# Reading a nanobody's interface with a bacterial pathogenicity locus protein

One arginine stands out in this site on a bacterial pathogenicity locus protein. It sits in a loop just past a helix, ringed by acidic, polar and aromatic side chains of the starting nanobody.

Target sequence: MNTSMQELQTIPGVGKSIARDLLDLGIRHVRDLTGRDPERLYHKLSVLRGMHIDRCVLYTFRCSVYYASRKKHDPALLKWWNWKDDKIGKTGRPSAGATTVQQRQESRPDPMGSPSWKGKS

Starting nanobody: QVQLAESGGGLVQPGGSLRLSCSASGGIFSIFDMGWYRQAPGKQRELVASIFIITGGGTNYADSVKGRFTISRDNVEKRVYLEMNNLKPEDTAVYYCNAFTARGEYWGQGTQVTVSS

The predicted pose of the binder on its target:
């Protein structure tokens, strides 16, 4: 296991699969996330993989950029599920509907290192 | 895009007070925290104070300003204030408003604070 994989997995919600995704995007250190736009990272990953990427990955990217960008954190914002679209506001789309994944919140979410059930790796 | 506008800087004698204000506009994303950073000539930008906007209103202060500076917020107006009391020459700097959103950080243009006799 390389040192970058270990470092990236220290980010809340980042397991092996998402750490690999970050590496493939050129992110090797937590500090490399500072100043990055999570939406652009998510879009680049979709292009790189040639497929739709589960939005949980975007939510984890939002959390990761926040984590990297602050020395002190709001504990609620270290939980990737608090970065879902209905929690953060909208980009001005006509529909503001919540995603259906919120129903999983009664149990501790398992941040996906691999979103195999939705993602096509 | 979030736009931040600072006001309230100026020249003040040591021991004096200033109140900085920052308003946020134009953003369509929730603002999760806001704060003030400062940069003196030849030095790196440093955190002065920050406040969580979404929830509880937790605050953070640099050690050098604790007890002298107070950050507060107006969530309805998307505005934060920095009350600076007992100002010292070492507080002289450009003060920048900062906000963090789902799309990352945004910065104001900065306002000069000068503490000199």
């Amino acid at each position: 296991m390389n040192t970058s994989m270990q470092e990236l997995q220290t980010i809340p919600g980042v397991g092996k699969s998402i750490a690999r995704d970050l590496l493939d995007l050129g992110i090797r250190h937590v500090r490399d996330l500072t100043g990055r736009d999570p939406e652009r990272l998510y879009h680049k990953l979709s292009v790189l993989r040639g497929m739709h990427i589960d939005r949980c990955v975007l939510y984890t990217f939002r959390c990761s950029v926040y984590y990297a960008s602050r020395k002190k954190h709001d504990p609620a914002l270290l939980k990737w599920w608090n970065w879902k679209d209905d929690k953060i506001g909208k980009t001005g789309r006509p529909s503001a509907g919540a995603t259906t994944v919120q129903q999983r919140q009664e149990s501790r979410p398992d941040p996906m290192g691999s979103p195999s059930w939705k993602g096509k790796s | 895009q979030v736009q931040l506008a600072e006001s309230g800087g100026g020249l003040v004698q040591p021991g004096g007070s200033l109140r900085l204000s920052c308003s946020a506009s134009g953003g369509i994303f929730s603002i999760f925290d806001m704060g003030w950073y400062r940069q003196a000539p030849g030095k790196q930008r440093e955190l002065v104070a920050s406040i969580f906007i979404i929830t509880g209103g937790g605050t953070n202060y640099a050690d050098s300003v604790k007890g002298r500076f107070t950050i507060s917020r107006d969530n309805v107006e998307k505005r934060v204030y920095l009350e600076m009391n007992n100002l010292k020459p070492e507080d002289t700097a450009v003060y920048y408003c900062n906000a963090f959103t789902a799309r990352g950080e945004y910065w104001g243009q900065g306002t000069q604070v000068t503490v000199s006799s």

All structures and outcomes here are computed predictions, and real binding may differ. Numbering is sequential along each chain and follows no antibody scheme.

That arginine, target Arg70, meets binder Asp33, Asn98, Phe100 and Glu105. Among the binder's three recognition loops, CDR1 also reaches target Ile88, CDR2 lies against target Asp74, and CDR3 extends to target Asp37. Below, residues belong to the binder unless marked as the target's. Each variant is made from the current lead, initially the starting nanobody.

## 1. Positions 100 and 103

Does changing phenylalanine 100 to valine and arginine 103 to tyrosine compromise predicted binding?

Result: Yes, severely. In the lead's CDR3, Phe100 nestles against target Val65, Tyr66, Ser69, Arg70 and Trp83, while Arg103 forms a salt bridge with target Asp37. The variant cannot be placed reliably. Losing the ring, the charge or both could be responsible.

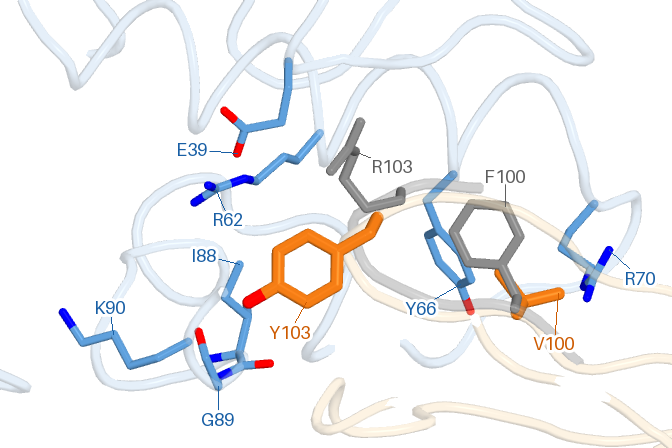
Val100 and Tyr103 overlaid on the earlier pose near target Glu39, Tyr66 and Arg70, with old side chains gray, new ones orange and target residues blue. Each close-up shows one of several predicted models, with close polar atoms joined by dashes; the text follows the consensus of the predictions, so the two can differ.

## 2. Positions 30 and 99

Is changing serine 30 to threonine and alanine 99 to isoleucine harmful or helpful to the modelled complex?

Result: Very harmful. Ser30 in CDR1 hydrogen-bonds to the backbone of target Ile88, and Ala99 in CDR3 only grazes target Arg70. No dependable arrangement emerges for the variant. Branched side chains may crowd these loops, but neither change is tested alone.

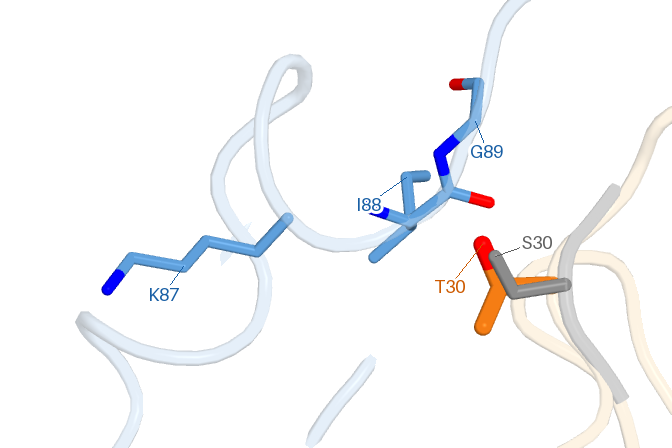
Serine 30 to threonine, overlaid on the earlier pose beside target Lys87, Ile88 and Gly89.

## 3. Position 29

Claim: changing phenylalanine 29 to leucine gives a better predicted binder. Agree or disagree?

Result: Agree, and this variant becomes the current lead. Phe29 in CDR1 rests on target Ile88, whereas Leu29 finds no consistent partner. The nanobody shifts, bringing Glu105 against target Ser69. The local contacts do not explain the gain, though the smaller residue may permit better seating.

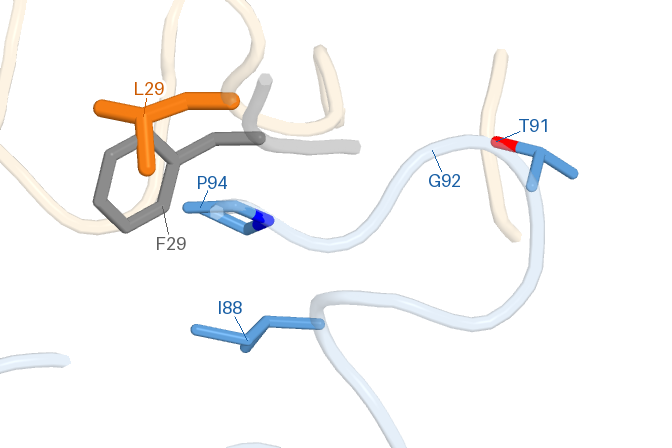
Phenylalanine 29 to leucine, near target Ile88 and Thr91.

## 4. Position 103

Is changing arginine 103 to threonine predicted to strengthen or weaken binding?

Result: To weaken it greatly. Arg103 lies along target Asp37 and Glu39, an acidic patch suited to its positive charge. Short, neutral threonine loses the salt bridge and merely brushes target Lys90. The binder moves, and Phe100 leaves target Trp83, suggesting that the arginine anchors CDR3.

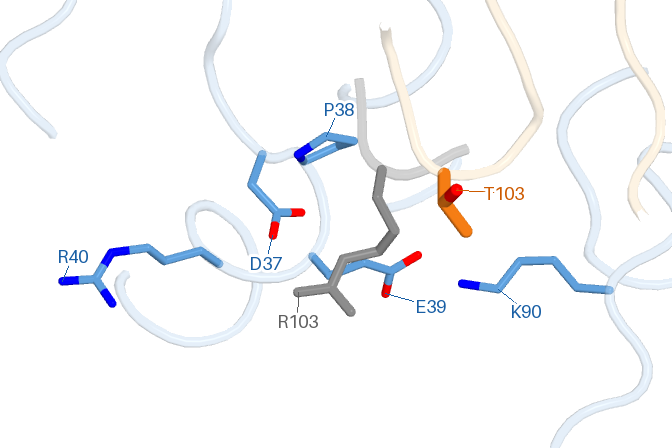
Arginine 103 to threonine, near target Asp37, Glu39 and Lys90.

## 5. Positions 99 and 100

Does changing alanine 99 to isoleucine and phenylalanine 100 to isoleucine compromise predicted binding?

Result: Yes, badly. The lead's broad Phe100 contact, including target Tyr66 and Trp83, gives way to an uncertain placement. Isoleucine is hydrophobic but probably cannot imitate a flat ring, and extra bulk at 99 may also interfere.

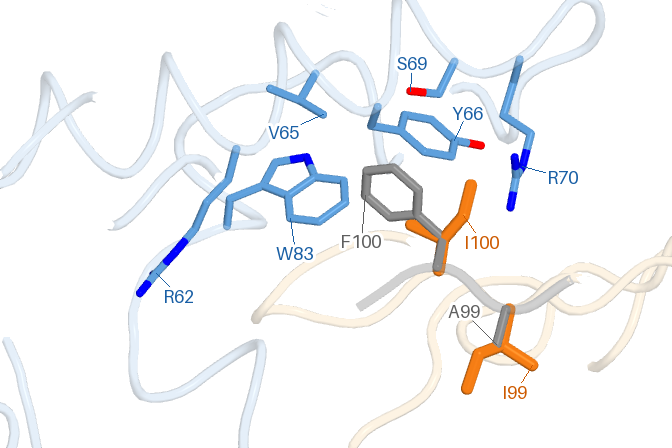
Ile99 and Ile100 replacing alanine and phenylalanine, overlaid on the earlier pose near target Tyr66, Arg70 and Trp83.

## 6. Position 102

Is changing alanine 102 to aspartate harmful or helpful to the modelled complex?

Result: Strongly harmful. Ala102 in CDR3 fits against target Arg62 and Ile88. Aspartate hardly reaches either, and the binder shifts. Despite the nearby positive charge, no salt bridge forms, so this spot may prefer a small nonpolar group.

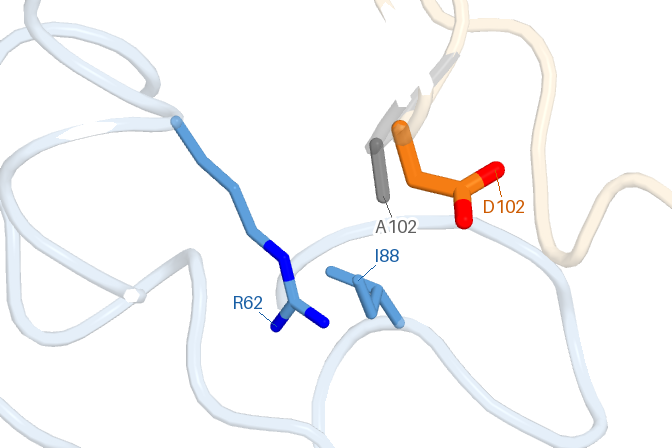
Alanine 102 to aspartate, beside target Arg62 and Ile88.

## 7. Positions 32 and 100

Claim: changing phenylalanine 32 to methionine and phenylalanine 100 to leucine improves predicted binding. Agree or disagree?

Result: Disagree; it is predicted to bind worse. Met32 in CDR1 keeps the contacts with target Leu77, Trp83 and Ile88. In a shifted pose, Leu100 retains target Tyr66 and Arg70 but loses target Val65, Ser69 and Trp83. That smaller footprint is a plausible cause, though not an isolated one.

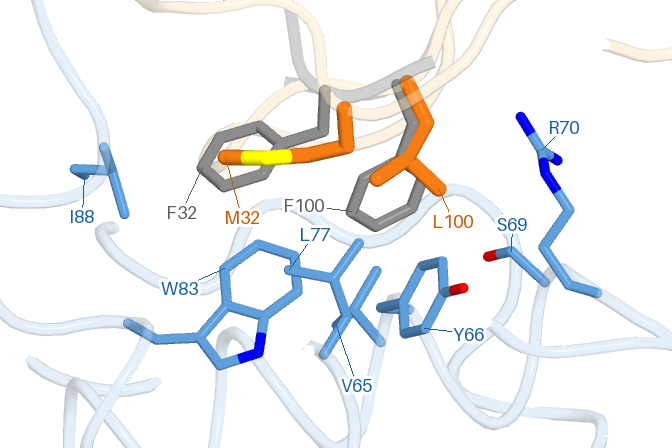
Met32 and Leu100 replacing phenylalanines, near target Tyr66, Leu77 and Trp83.

## 8. Positions 54 and 55

Is changing isoleucine 54 to histidine and threonine 55 to tyrosine predicted to strengthen or weaken binding?

Result: To strengthen it, and both CDR2 changes carry forward. Ile54 only skims target Lys87, while His54 hydrogen-bonds to its backbone. Tyr55 trades threonine's hydrogen bond with target Asp74 for packing against target Ala76, Leu77 and Asn82, plus a hydrogen bond to that asparagine's backbone. Polar rings seem suited to this mixed surface, and either change could contribute.

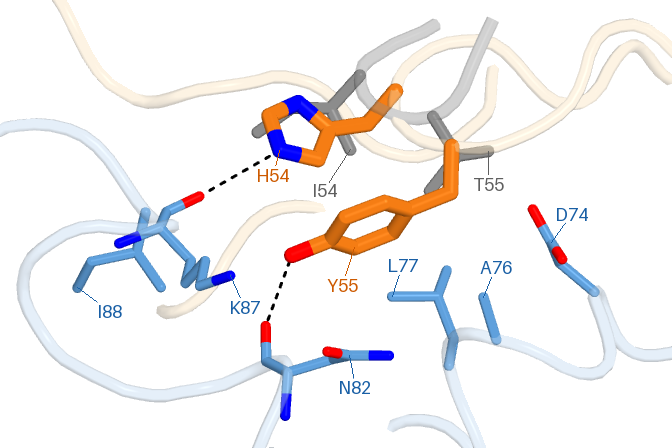
His54 and Tyr55 replacing isoleucine and threonine, near target Leu77, Asn82 and Lys87.

## 9. Position 55

Does changing tyrosine 55 to leucine compromise predicted binding?

Result: Yes, sharply. Leucine still meets target Ala76 and Leu77 but loses both the packing and the hydrogen bond at target Asn82. Tyrosine's reach may matter in this lead, although these contacts only partly explain so large a drop.

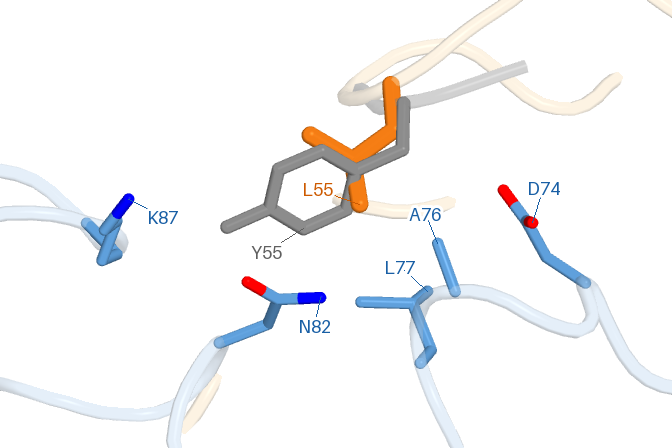
Tyrosine 55 to leucine, near target Ala76, Leu77 and Asn82.

## 10. Positions 30 and 56

Is changing serine 30 to lysine and glycine 56 to serine harmful or helpful to the modelled complex?

Result: Helpful, and both join the current lead. Lys30 keeps the backbone pairing with target Ile88, spreads along target Lys87 through Gly89, and hydrogen-bonds to the backbone of target Lys87. Ser56 adds a side-chain hydrogen bond to target Asp74. Together these gains apparently outweigh the hydrogen bonds that His54 and Tyr55 lose.

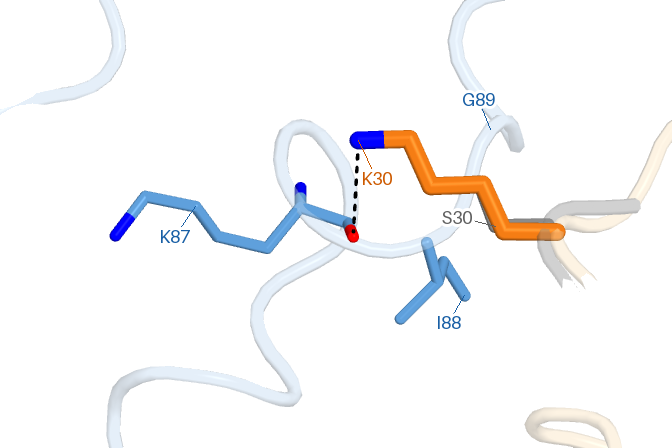
Serine 30 to lysine, beside target Lys87, Ile88 and Gly89.

## 11. Position 33

Claim: changing aspartate 33 to tyrosine gives a better predicted binder. Agree or disagree?

Result: Disagree; the prediction is far worse. The CDR1 salt bridge to target Arg70 disappears, and Tyr33 leans on target Leu77 instead. The binder repositions, breaking Lys30's backbone pairing with target Ile88. New packing seems a poor substitute for the charge pair.

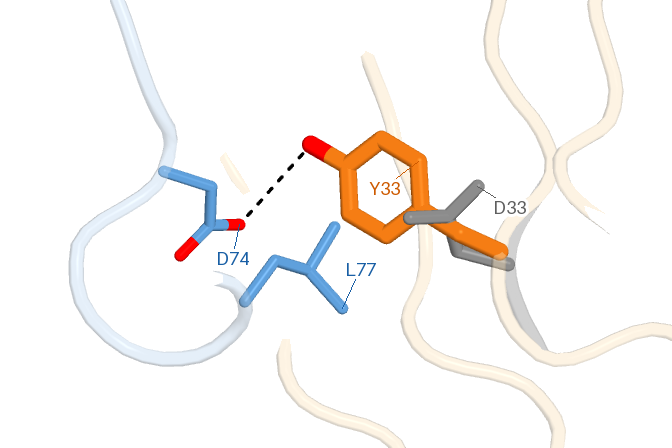
Aspartate 33 to tyrosine in the new pose, near target Asp74 and Leu77.

## 12. Positions 30 and 56

Is changing lysine 30 to leucine and serine 56 to arginine predicted to strengthen or weaken binding?

Result: To weaken it drastically. There is no trustworthy pose to inspect. Leucine's side chain cannot hydrogen-bond to target Lys87, and arginine may be too bulky for serine's place beside target Asp74, despite its complementary charge.

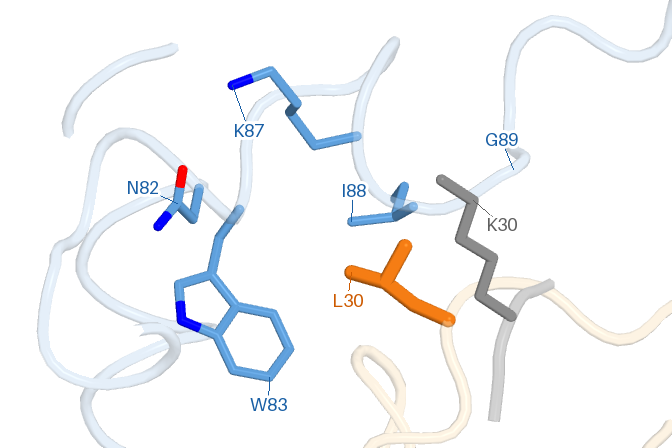
Lysine 30 to leucine, overlaid on the earlier pose near target Lys87 and Ile88.

## 13. Positions 100 and 105

Does changing phenylalanine 100 to serine and glutamate 105 to serine compromise predicted binding?

Result: Yes, heavily. Ser100 scarcely reaches target Tyr66 and Arg70, and Ser105 cannot sustain glutamate's salt bridge to that arginine. CDR3 thus loses packing and a charge pair at once, and their costs cannot be separated.

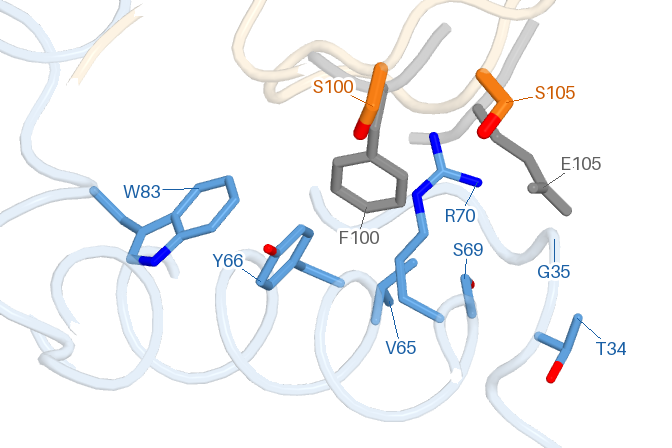
Serines replacing Phe100 and Glu105, near target Tyr66, Arg70 and Trp83.

## 14. Position 104

Is changing glycine 104 to glutamine harmful or helpful to the modelled complex?

Result: Harmful. Gly104 lightly skirts target Arg36, Pro38 and Val65, and glutamine gains no lasting contact. Meanwhile Phe100 loses target Trp83 and Ala102 loses target Arg62. Glycine's flexibility may let CDR3 position these neighbours.

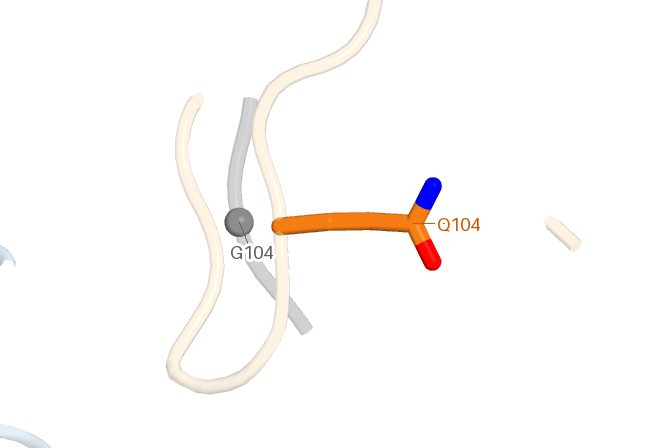
Glycine 104 to glutamine in the new pose, with no target residue close enough to draw.

## 15. Positions 30 and 33

Claim: changing lysine 30 to glutamine and aspartate 33 to glutamine improves predicted binding. Agree or disagree?

Result: Disagree; it is expected to bind much worse. As the binder shifts, Gln30 keeps packing against target Ile88 but loses lysine's hydrogen bonds. Neutral Gln33 forfeits the salt bridge to target Arg70. Polarity alone appears insufficient at one or both positions.

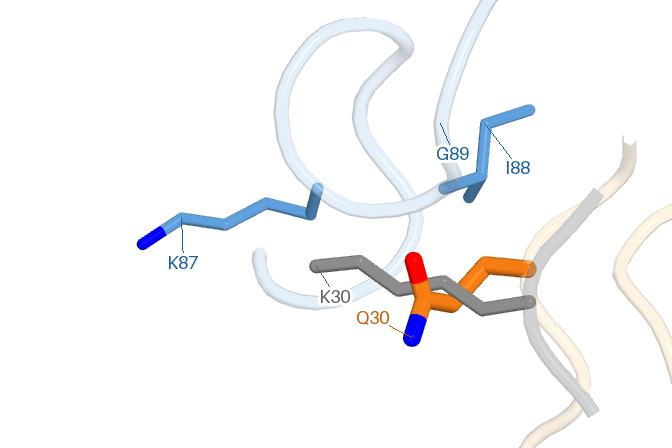
Lysine 30 to glutamine, beside target Lys87, Ile88 and Gly89.

## 16. Positions 32 and 55

Is changing phenylalanine 32 to tyrosine and tyrosine 55 to valine predicted to strengthen or weaken binding?

Result: Neither; predicted binding stays about the same, and the current lead is kept. Tyr32 holds target Leu77 and Trp83 but releases target Ile88. Val55 gives up tyrosine's packing, and Ser56 loses its bonds to target Asp74. A new backbone hydrogen bond between Ile28 and target Lys90 may compensate, but the contacts do not fully explain the tie.

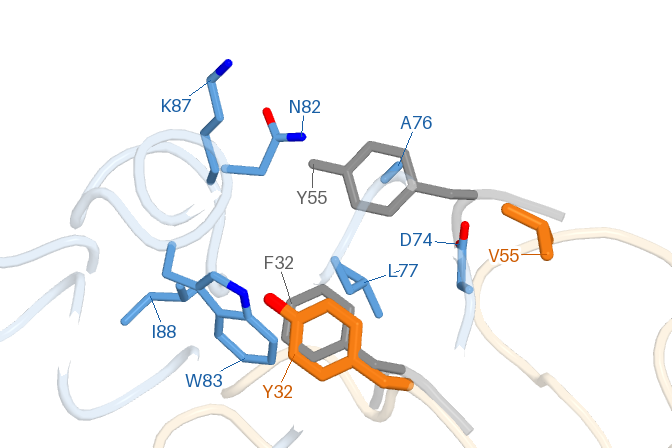
Tyr32 and Val55 replacing phenylalanine and tyrosine, near target Asp74, Leu77 and Trp83.

## 17. Positions 30 and 32

Does changing lysine 30 to glycine and phenylalanine 32 to isoleucine compromise predicted binding?

Result: Yes, by a wide margin. Gly30 keeps only a faint contact with target Ile88. In the shifted pose, Ile32 meets target Tyr66, Leu77 and Trp83 but leaves target Ile88. A looser hold on that isoleucine plausibly explains the decline.

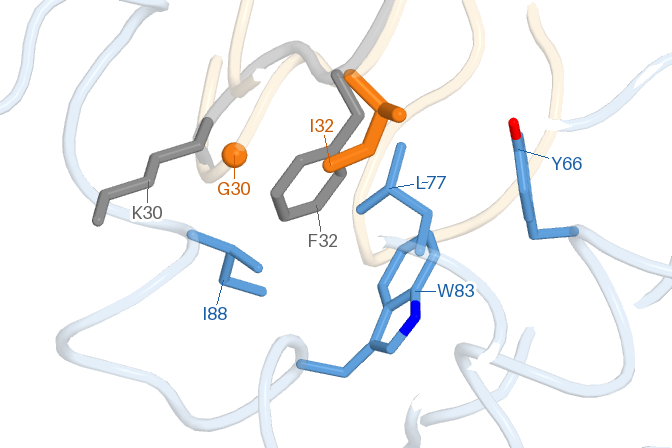
Gly30 and Ile32 replacing lysine and phenylalanine in the new pose, near target Trp83 and Ile88.

## 18. Positions 55 and 102

Is changing tyrosine 55 to arginine and alanine 102 to isoleucine harmful or helpful to the modelled complex?

Result: Harmful. Arg55 leaves target Ala76, Leu77 and Asn82 without finding another stable partner. Ile102 keeps target Arg62 but loses target Trp83 and Ile88, and CDR1 also sheds contacts with the latter. Lost packing at 55 or crowding at 102 could be responsible.

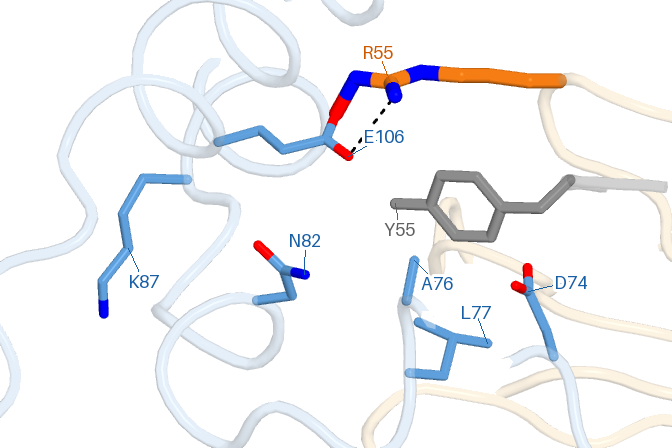
Tyrosine 55 to arginine, near target Ala76, Leu77 and Asn82.

## 19. Position 33

Claim: changing aspartate 33 to tryptophan gives a better predicted binder. Agree or disagree?

Result: Disagree; predicted binding is far worse. A large neutral ring replaces an acidic partner of target Arg70, and no convincing pose remains. As with tyrosine and glutamine, the missing charge is a likely cause.

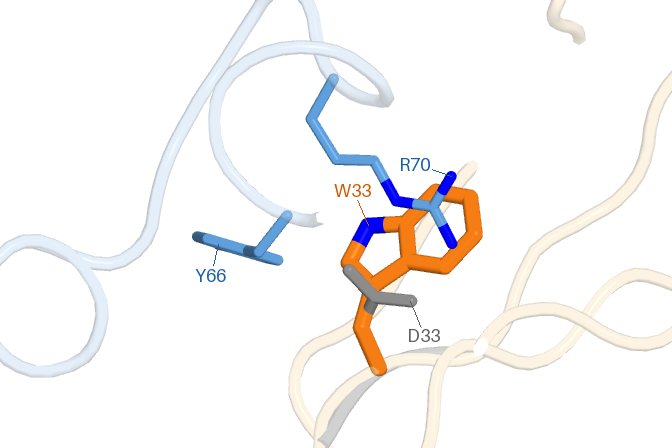
Aspartate 33 to tryptophan, overlaid on the earlier pose near target Tyr66 and Arg70.

## What this target wants

The best design is variant 10, which carries Leu29, Lys30, His54, Tyr55 and Ser56. Its interface is confidently modelled, and it is predicted to bind far better than the starting nanobody.

Final sequence: QVQLAESGGGLVQPGGSLRLSCSASGGILKIFDMGWYRQAPGKQRELVASIFIHYSGGTNYADSVKGRFTISRDNVEKRVYLEMNNLKPEDTAVYYCNAFTARGEYWGQGTQVTVSS

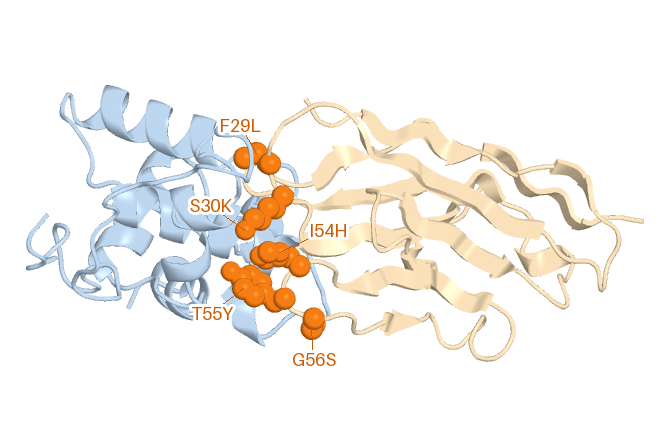
The final complex, with the target pale blue, the binder pale orange and side chains that differ from the start as orange spheres.

The predictions favor complementary charges: Asp33 and Glu105 around target Arg70, supported by a hydrogen bond from Asn98, and Arg103 against target Asp37. Single changes back this most directly at 33 and 103.

They also favor aromatic rings at 32 and 100 around target Trp83, although that evidence comes from paired changes. At the edges, they favor leucine over phenylalanine at 29, a long hydrogen-bond donor at 30 along target Lys87 through Gly89, and a small polar residue at 56 beside target Asp74. Tyrosine at 55 is strongly preferred to leucine, yet valine is tolerated alongside Tyr32.

The predictions argue against removing the charges at 33 or 103, shrinking Phe100, adding charge or bulk at Ala102, and replacing Gly104 with glutamine. Enlarging Ala99 also looks risky, though it is never tested alone.